The target is a fumarylacetoacetase-like C-terminal domain-containing protein from Alphaproteobacteria.

Target sequence: MGREPGEFPLLFTRFANSQVGHNEPMLAPKESEKFDYEGELALIIGKSGKRICENKAMNYIAGYSCYNDGSVRDWQRHTSQFTAGKNFTGTGGFGPWMVSSDEINDPSELQIETRLNGTVMQSAPISDLVFNVPKLIAYISTFTELEPGDVIITGTTGGVGAARNPPVWMKAGDTVEVEISNIGTLVNPIHNAN

Starting binder, a nanobody numbered sequentially along its chain: QVQLVESGGGLVQPGGSLRLSCAASRSISSSLYVGWYRQAPGKERESVASHFDGGPAYYADSVKGRFTISRDNAKNTVYLQMNSLKPEDTAVYYCTTYDTKTRQNSWGQGTQVTVSS

The predicted pose of the binder on its target:
């Protein structure tokens, strides 16, 4: 996003009120026309732990779901901190349900697809993650204790609207979907924010 | 693909009421999302109301408490009851659905609502 990719994952927090569930409207902010999608795999933590070794990391996962890390691109870049662009109320999507970790042998084999109004915008294997699931859990659990119910959103693939020529943005009347194989499809209509 | 036809628009005085209807060509119980959007001249399209089958209705703040979305599955029809109408409600109103099987949005042609004394 304006930083050189490095040895370590870029991390930021999403506030609970920044997201909605499956079939709930995601809200396009009045302050920007640059509302973008980001299909991502979500990890739901099921067991407390800190300083978790990579080879034990998978034992801490309760399950998986889809996430749309909806982003207000100009606000995201106002400073070096992404907080504003990643936390407008109702700009993220989370769902449709959690699939238990014992039903998914290897999340790296899953496929993710983001669709806008039915058109495929992102399509990639989860194995394309620069920092895989075990590495993310090990890194994050080093500086904070993970607790049951914590959610880690693992990163998006190529094809975000900002990177397209011309750019593509979500607007009221659109419907966005994030599908992950063996999990399901998160569906969100887009409404104007109030 | 679902075809949608809106009706019930017209001219009404401020404070009045209208009920918009949206007839669907196929069962709307197979659609996961139905909605009403509006567009006034020179303005961007804005959301008015939506309803997901089996879930709660969502409304724009500007219409909350005055407008009610409903459906009659036996008639494959979606309604928008608009009470306490204001001049700023003047717009073309569109009915929409998203069909999860075909992955397509469907839009009606719109019906004009004009609120003027």
């Amino acid at each position: 996003m304006g930083r050189e990719p490095g040895e370590f994952p870029l991390l930021f927090t999403r506030f609970a009120n920044s997201q909605v569930g499956h079939n709930e409207p995601m809200l396009a902010p009045k302050e920007s026309e640059k509302f973008d999608y980001e299909g991502e795999l979500a990890l739901i933590i099921g067991k407390s732990g800190k300083r978790i070794c990579e080879n034990k990391a998978m034992n801490y996962i309760a399950g998986y779901s889809c996430y749309n890390d909806g982003s207000v691109r100009d606000w995201q870049r106002h400073t070096s901190q992404f907080t504003a662009g990643k936390n407008f109320t109702g700009t993220g999507g989370f769902g449709p349900w959690m699939v238990s970790s014992d039903e998914i042998n290897d999340p790296s084999e899953l496929q993710i697809e983001t669709r806008l109004n039915g058109t495929v915008m992102q399509s990639a294997p989860i194995s394309d993650l620069v920092f895989n699931v075990p590495k993310l859990i090990a890194y994050i659990s080093t500086f904070t204790e993970l607790e049951p119910g914590d959610v880690i959103i693992t990163g998006t693939t190529g094809g975000v609207g900002a990177a397209r020529n011309p750019p593509v943005w979500m607007k009221a009347g659109d419907t966005v979907e994030v599908e992950i194989s063996n999990i399901g499809t998160l569906v969100n209509p887009i409404h104007n924010a109030n | 693909q679902v075809q949608l036809v809106e009706s019930g628009g017209g001219l009404v005085q401020p404070g009045g009421s209208l009920r918009l209807s949206c007839a669907a060509s196929r069962s709307i119980s197979s659609s996961l999302y139905v909605g009403w959007y509006r567009q006034a001249p020179g303005k961007e399209r804005e959301s008015v109301a939506s309803h997901f089958d089996g879930g709660p209705a969502y409304y724009a703040d500007s219409v909350k408490g005055r407008f009610t979305i409903s459906r009659d599955n036996a008639k494959n029809t979606v309604y928008l009851q608009m009470n306490s109408l204001k001049p700023e409600d003047t717009a073309v109103y569109y009915c929409t659905t998203y069909d999860t099987k075909t992955r397509q949005n469907s839009w009606g042609q719109g019906t004009q609502v004009t609120v003027s004394s």

All complexes described here are modeled, and the binding outcomes drawn from them are predictions, not measurements.

What happens when the binder takes three mutations together: glycine 55 to tyrosine, alanine 57 to proline and arginine 103 to serine? Predicted affinity falls sharply. In the starting design, binder Arg103 forms salt bridges with target Glu113 and Glu179 and lies against target Arg115 despite their like charges, while the other two positions make no steady contact. The variant cannot be placed on the target with confidence. Losing the salt bridges is a plausible cause, but the three mutations are not separated here.

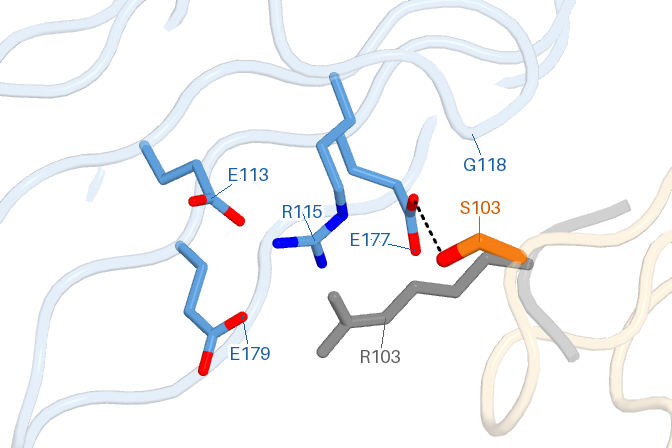
Arginine 103 to serine, with the old side chain in gray, the new one in orange, and target residues including Glu113, Arg115 and Glu179 in blue. Only one of the repeated predictions is pictured each time, with dashes for its possible hydrogen bonds; only those that persist from model to model count as bonds in the text.

How does the binder fare with phenylalanine 52 to tyrosine, tyrosine 58 to proline and arginine 103 to glutamine? The calculation strongly disfavors this variant. In the parent sequence, meaning the best design so far, binder Phe52 rests on target Asn23 and binder Tyr58 on target Glu24 and Pro25. Proline removes an aromatic ring and restricts the backbone, while glutamine lacks the charge for a salt bridge. Any of the three mutations could contribute to the absence of a reliable modeled complex.

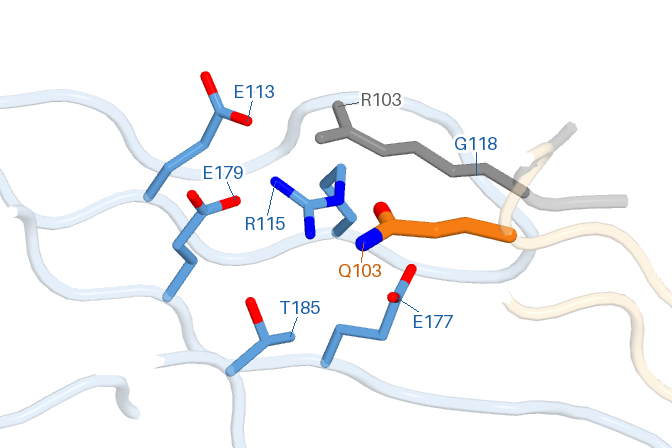
Arginine 103 to glutamine, overlaid on the parent pose near target Glu113, Arg115 and Glu179.

What follows from serine 50 to leucine, phenylalanine 52 to tyrosine and tyrosine 98 to arginine? Computed binding goes far down. Binder Ser50 normally hydrogen-bonds to target His191, which a leucine side chain cannot do. Binder Tyr98 lies against target Thr175 and Glu177 and hydrogen-bonds to the glutamate. Arginine might seem a natural partner for that acid, yet this combination yields no dependable placement.

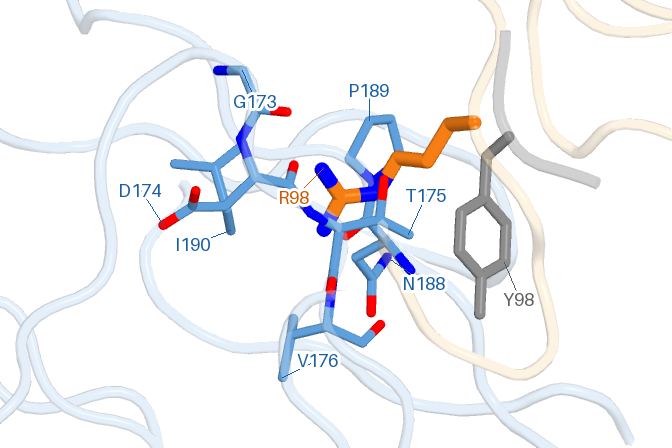
Tyrosine 98 to arginine, overlaid on the parent pose near target Asp174, Thr175 and Pro189.

What does asparagine 105 to tryptophan do on its own? The predicted effect is strongly negative. Binder Asn105, in the CDR3 loop, hydrogen-bonds to target Asn117, and with tryptophan the model no longer settles on a binding position. A large, rigid ring system is probably a poor fit where a small amide meets polar target residues.

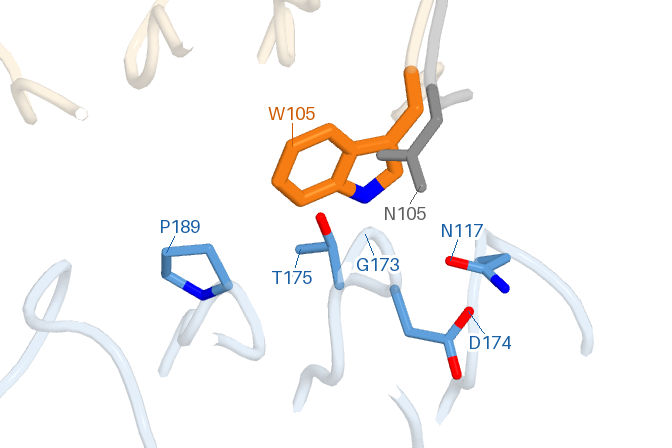
Asparagine 105 to tryptophan, overlaid on the parent pose near target Asn117, Asp174 and Thr175.

How does the model respond to arginine 103 to tyrosine alone? It finds the variant much less likely to bind. Tyrosine could in principle stack against target Arg115 without charge repulsion, but it cannot form salt bridges with target Glu113 and Glu179. No convincing complex emerges, which suggests that pairing with the acids matters more than relieving that repulsion.

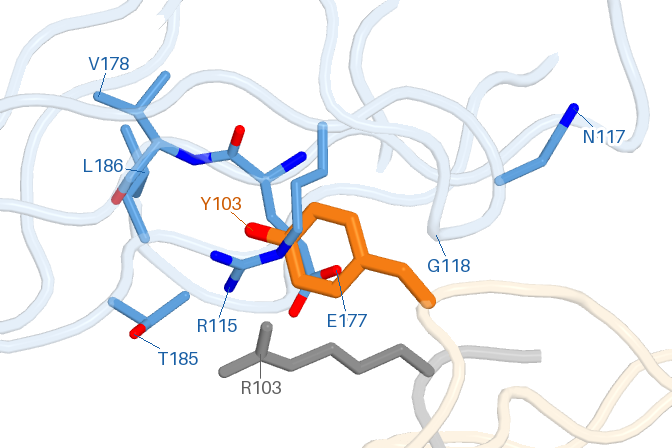
Arginine 103 to tyrosine, overlaid on the parent pose near target Arg115, Asn117 and Glu177.

What if the charge is reversed, with arginine 103 to glutamate? Predicted affinity drops steeply. Although glutamate might attract target Arg115, it would also face the negative charges of target Glu113 and Glu179, and the binder's placement becomes uncertain. Together with the tyrosine variant, this suggests that the patch prefers a long, positively charged side chain.

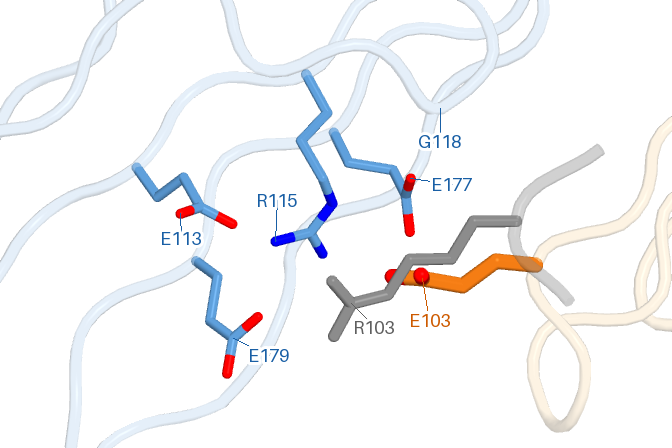
Arginine 103 to glutamate, overlaid on the parent pose near target Glu113, Arg115 and Glu179.

What is the effect of asparagine 105 to glutamine? Computed binding goes up. Glutamine keeps the amide but extends it by one methylene group, and its hydrogen bond goes to target Thr175 instead of Asn117. Elsewhere, binder Leu32 gains contact with target Val187. The extra reach may allow a better-placed hydrogen bond without the bulk of tryptophan. Gln105 is carried forward in the new parent sequence.

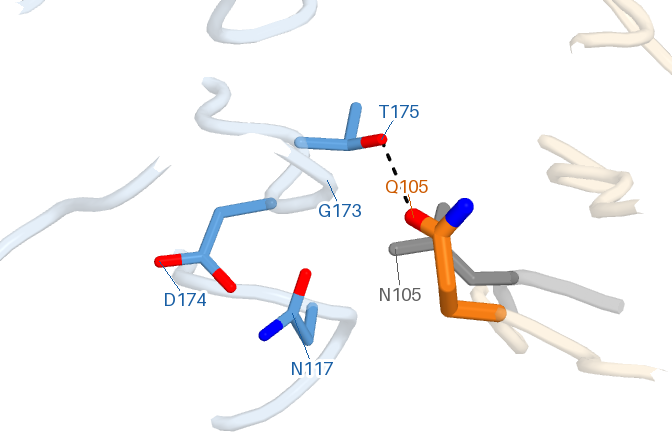
Asparagine 105 to glutamine, with target Asn117, Gly173, Asp174 and Thr175.

How does tyrosine 58 to methionine compare with this parent sequence? It is heavily disfavored by the calculation. Binder Tyr58, in CDR2, lies against target Glu24 and Pro25, whereas the methionine variant has no well-defined position on the target. Aromatic rings often pack well against proline, and a flexible chain probably cannot replace that flat surface, even though it is hydrophobic.

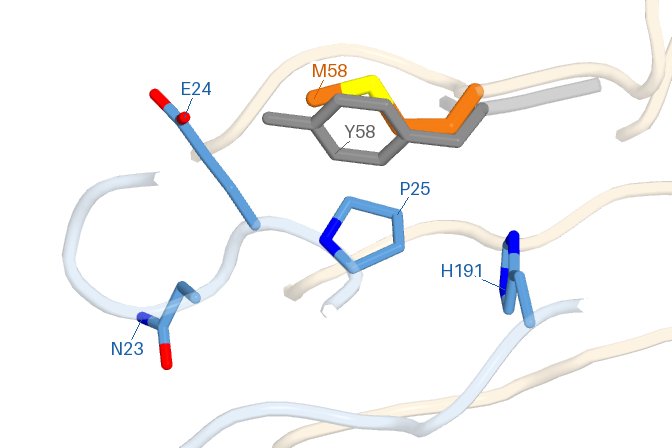
Tyrosine 58 to methionine, with target Asn23, Glu24, Pro25 and His191.

What comes of combining alanine 57 to isoleucine, arginine 103 to serine and glutamine 105 to asparagine? The variant is far less likely to bind, by the model. Serine gives up the salt bridges to target Glu113 and Glu179, and asparagine undoes the mutation that brings the hydrogen bond to target Thr175. Binder Ala57 has no steady contact to lose. The resulting complex is too uncertain to show how the cost is shared.

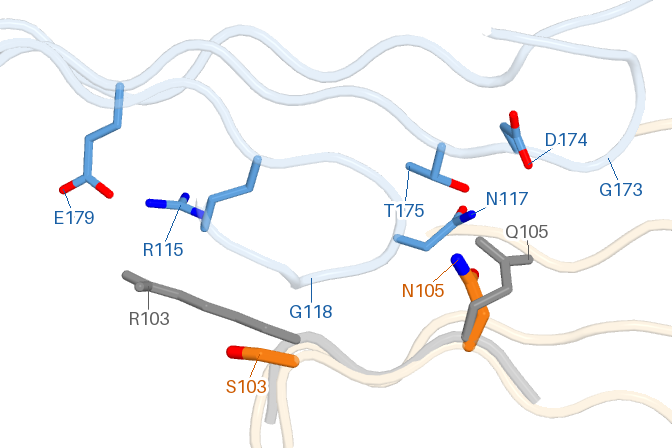
Arginine 103 to serine and glutamine 105 to asparagine, overlaid on the parent pose near target Arg115, Thr175 and Glu179.

What does leucine 32 to phenylalanine do in CDR1? Predicted affinity rises. Binder Leu32 touches target Asn23 and Val187, yet the larger, aromatic Phe32 makes no steady contact with the target in this variant. The contacts therefore do not explain the gain. Phe32 joins Gln105 in the parent sequence.

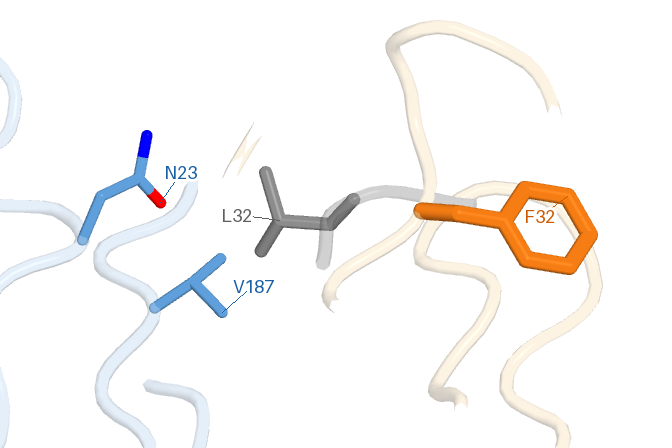
Leucine 32 to phenylalanine, with target Asn23 and Val187.

How does threonine 100 to tyrosine fare in CDR3? Computed binding goes down by a wide margin. Binder Thr100 sits against target Val187, a contact between two short, branched side chains. With tyrosine the model finds no reliable arrangement, perhaps because there is too little room for the ring.

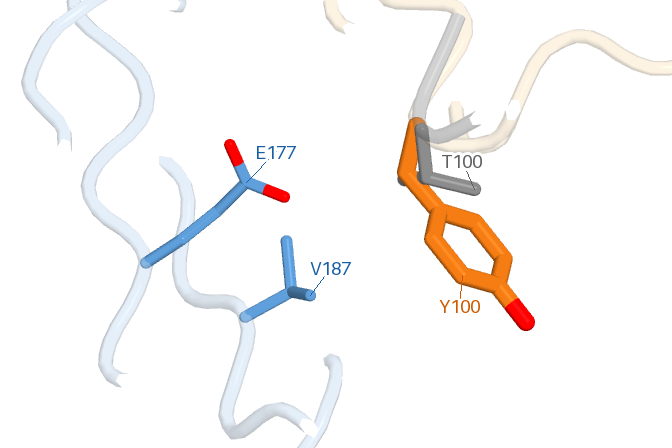
Threonine 100 to tyrosine, with target Glu177 and Val187.

What happens with serine 30 to lysine, tyrosine 33 to arginine and arginine 103 to serine? The predicted effect is large and negative. Binder Ser30 has no steady target partner, but binder Tyr33 rests on target Pro189 and binder Arg103 pairs with the two target glutamates. The variant cannot be confidently positioned. Adding positive charge to CDR1 apparently does not make up for removing the ring and the salt bridges, though the separate effects are unknown.

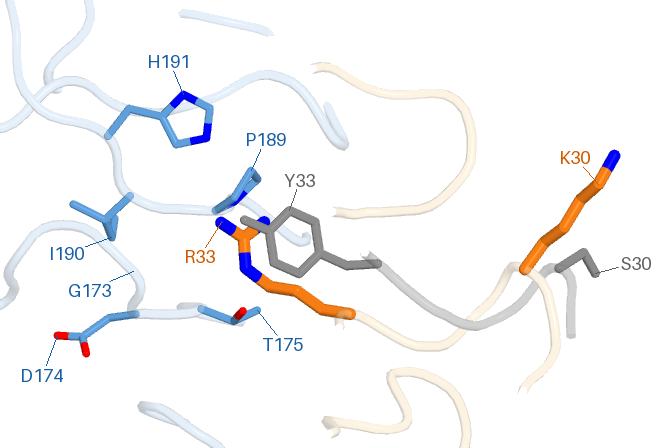
Tyrosine 33 to arginine and serine 30 to lysine, with target residues including Thr175, Pro189 and His191.

What does alanine 57 to isoleucine do by itself? Predicted affinity falls. Neither side chain makes steady contact with the target, but elsewhere binder Tyr98 loses a hydrogen bond to the backbone of target Gly118. The bulkier residue may act indirectly by shifting how the binder sits. The parent sequence keeps Ala57.

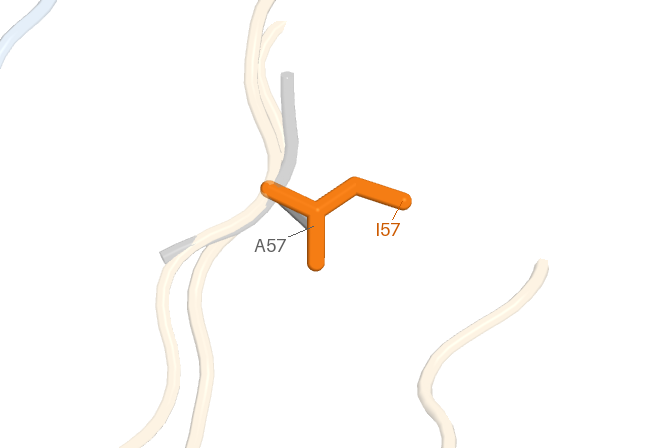
Alanine 57 to isoleucine, with no target residue close enough to be drawn.

How does the calculation treat tyrosine 33 to asparagine, tyrosine 98 to phenylalanine and threonine 100 to methionine? It strongly disfavors them as a set. In the parent sequence, binder Tyr98 lies across target Asn117, Gly118, Thr175 and Glu177, hydrogen-bonding to Glu177 and the Gly118 backbone. Phenylalanine keeps the ring but lacks the hydroxyl. The other mutations replace the side chains that meet target Pro189 and Val187, so the lack of a trustworthy complex cannot be traced to one position.

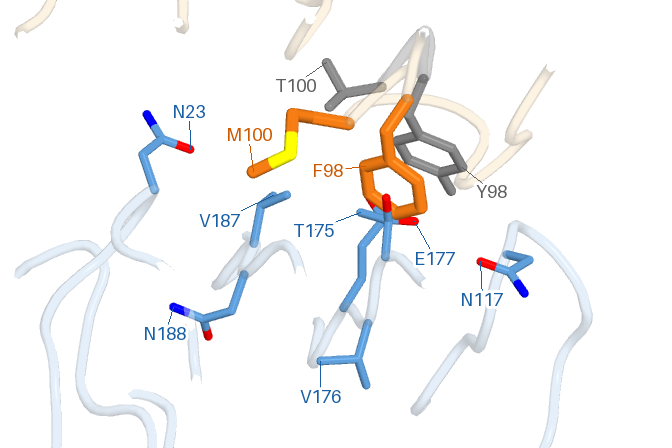
Tyrosine 98 to phenylalanine and threonine 100 to methionine, overlaid on the parent pose near target Thr175, Glu177 and Val187.

What results from serine 50 to lysine, phenylalanine 52 to valine and tyrosine 98 to phenylalanine? Computed binding goes sharply down. Lysine puts a long, charged chain where serine hydrogen-bonds to target His191. Valine offers less surface than binder Phe52, which now spans target Asn23, Val187 and Pro189, and binder position 98 again loses its hydroxyl. Each change could help explain why the model finds no settled placement.

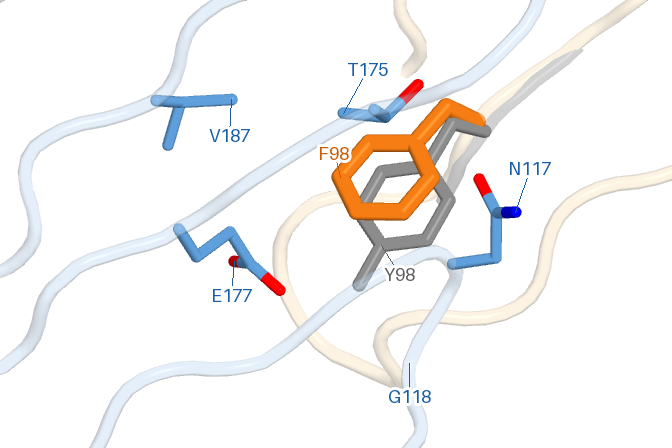
Tyrosine 98 to phenylalanine, overlaid on the parent pose near target Asn117, Gly118, Thr175 and Glu177.

What about tyrosine 98 to isoleucine as the only mutation? By the model, binding becomes much less likely. Isoleucine has neither the broad ring that covers target Asn117 and Thr175 nor a hydroxyl to offer target Glu177 and the Gly118 backbone. This mutation alone leaves the complex ill-defined, suggesting that binder Tyr98 is an anchor, although it does not distinguish the ring's role from the hydroxyl's.

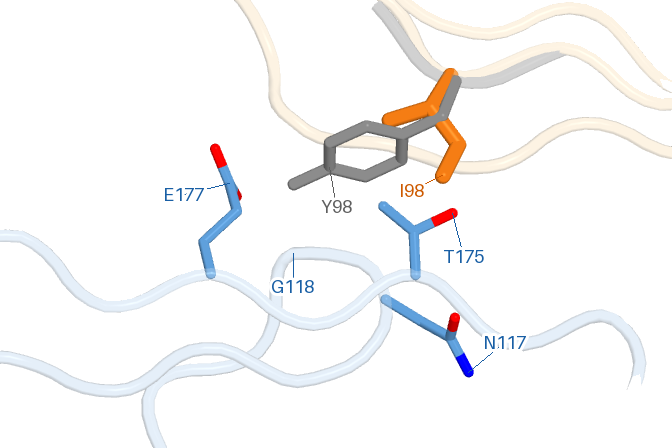
Tyrosine 98 to isoleucine, overlaid on the parent pose near target Asn117, Gly118, Thr175 and Glu177.

What happens when CDR2 takes glycine 54 to asparagine, proline 56 to asparagine and alanine 57 to isoleucine? The variant is favored by the calculation. None of the old residues makes steady contact with the target. Now binder Asn54 touches and hydrogen-bonds to target Asn23, and binder Asn56 hydrogen-bonds to that residue's backbone, while Ile57 has no steady partner. Binder Phe32 also gains contact with target His22, Asn23 and Val187, and binder Tyr98 stops touching target Gly118.

Since Ile57 alone lowers predicted affinity, the new amides are a plausible source of the gain, though neither is tested separately and replacing glycine and proline may also reshape the loop. All three mutations enter the parent sequence.

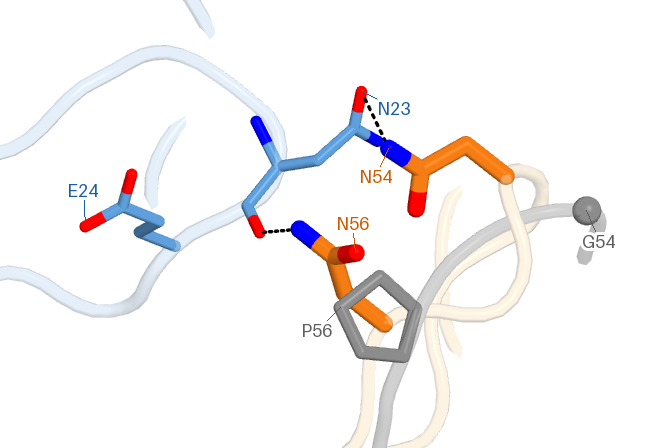
Glycine 54 to asparagine and proline 56 to asparagine, with target Asn23 and Glu24.

How does the binder fare with tyrosine 33 to phenylalanine, phenylalanine 52 to histidine and asparagine 56 to histidine? Predicted affinity falls a long way. In the parent sequence, binder Tyr33 lies against target Thr175 and Pro189 and hydrogen-bonds to Thr175, which a phenylalanine side chain cannot do. The histidines make position 52 more polar where it meets target Asn23, Glu24, Pro25 and Pro189, and replace the amide bonded to the target Asn23 backbone. These mutations look conservative, yet together they leave no credible complex, and none is kept.

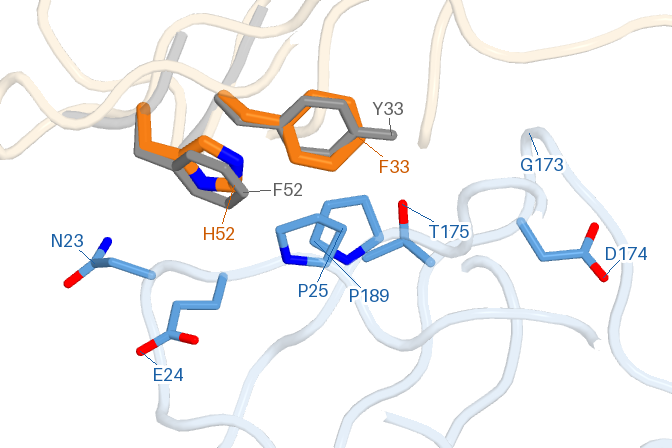
Phenylalanine 52 to histidine and tyrosine 33 to phenylalanine, overlaid on the parent pose near target Asn23, Pro25, Thr175 and Pro189.

The best design overall carries leucine 32 to phenylalanine, glycine 54 to asparagine, proline 56 to asparagine, alanine 57 to isoleucine and asparagine 105 to glutamine. Its computed binding is far above that of the starting binder, and its interface is modeled with confidence.

Final binder sequence: QVQLVESGGGLVQPGGSLRLSCAASRSISSSFYVGWYRQAPGKERESVASHFDNGNIYYADSVKGRFTISRDNAKNTVYLQMNSLKPEDTAVYYCTTYDTKTRQQSWGQGTQVTVSS

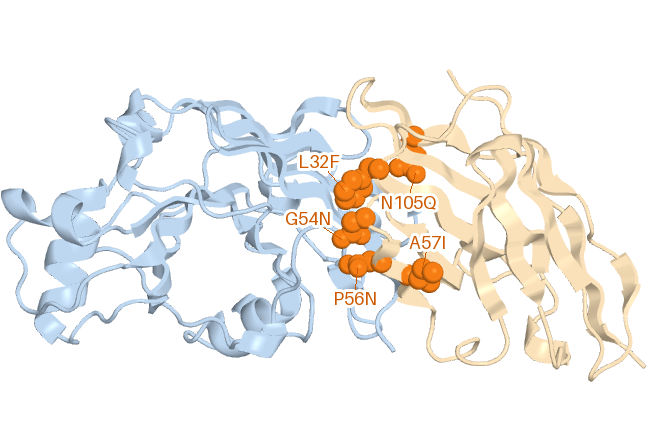
The whole final complex, with the target in pale blue, the binder in pale orange and the side chains that differ from the start as orange spheres.

Against this target, the predictions favor a CDR3 that matches the polar, charged strand surface. Binder position 103 is best served by arginine, which in the final design pairs with target Glu113 and lies against Arg115. Position 98 favors tyrosine, for its packing and its hydrogen bond to target Glu177. Position 105 favors glutamine reaching target Thr175, and position 100 a compact threonine against target Val187.

In the other loops, the predictions favor aromatic rings at binder positions 32, 33, 52 and 58, covering target His22 to Pro25, Val187 and Pro189. Single mutations support this at 32 and 58, while 33 and 52 are changed only in combinations. Asparagines at 54 and 56, favored as part of a group, add hydrogen bonds to target Asn23, and the small binder Ser50 keeps its bond to target His191. Binder framework residues Tyr37, Arg45, Ser47, Asp61 and Trp107 meet target Ala172, Gly173 and the C-terminal stretch, but no variant tests them.

The predictions argue against neutralizing or reversing the charge at binder position 103, replacing the tyrosines at 58 or 98 with nonaromatic side chains, and putting bulky rings at 100 or 105. They favor keeping the existing rings and charge pairing while placing amides within reach of the target's polar groups.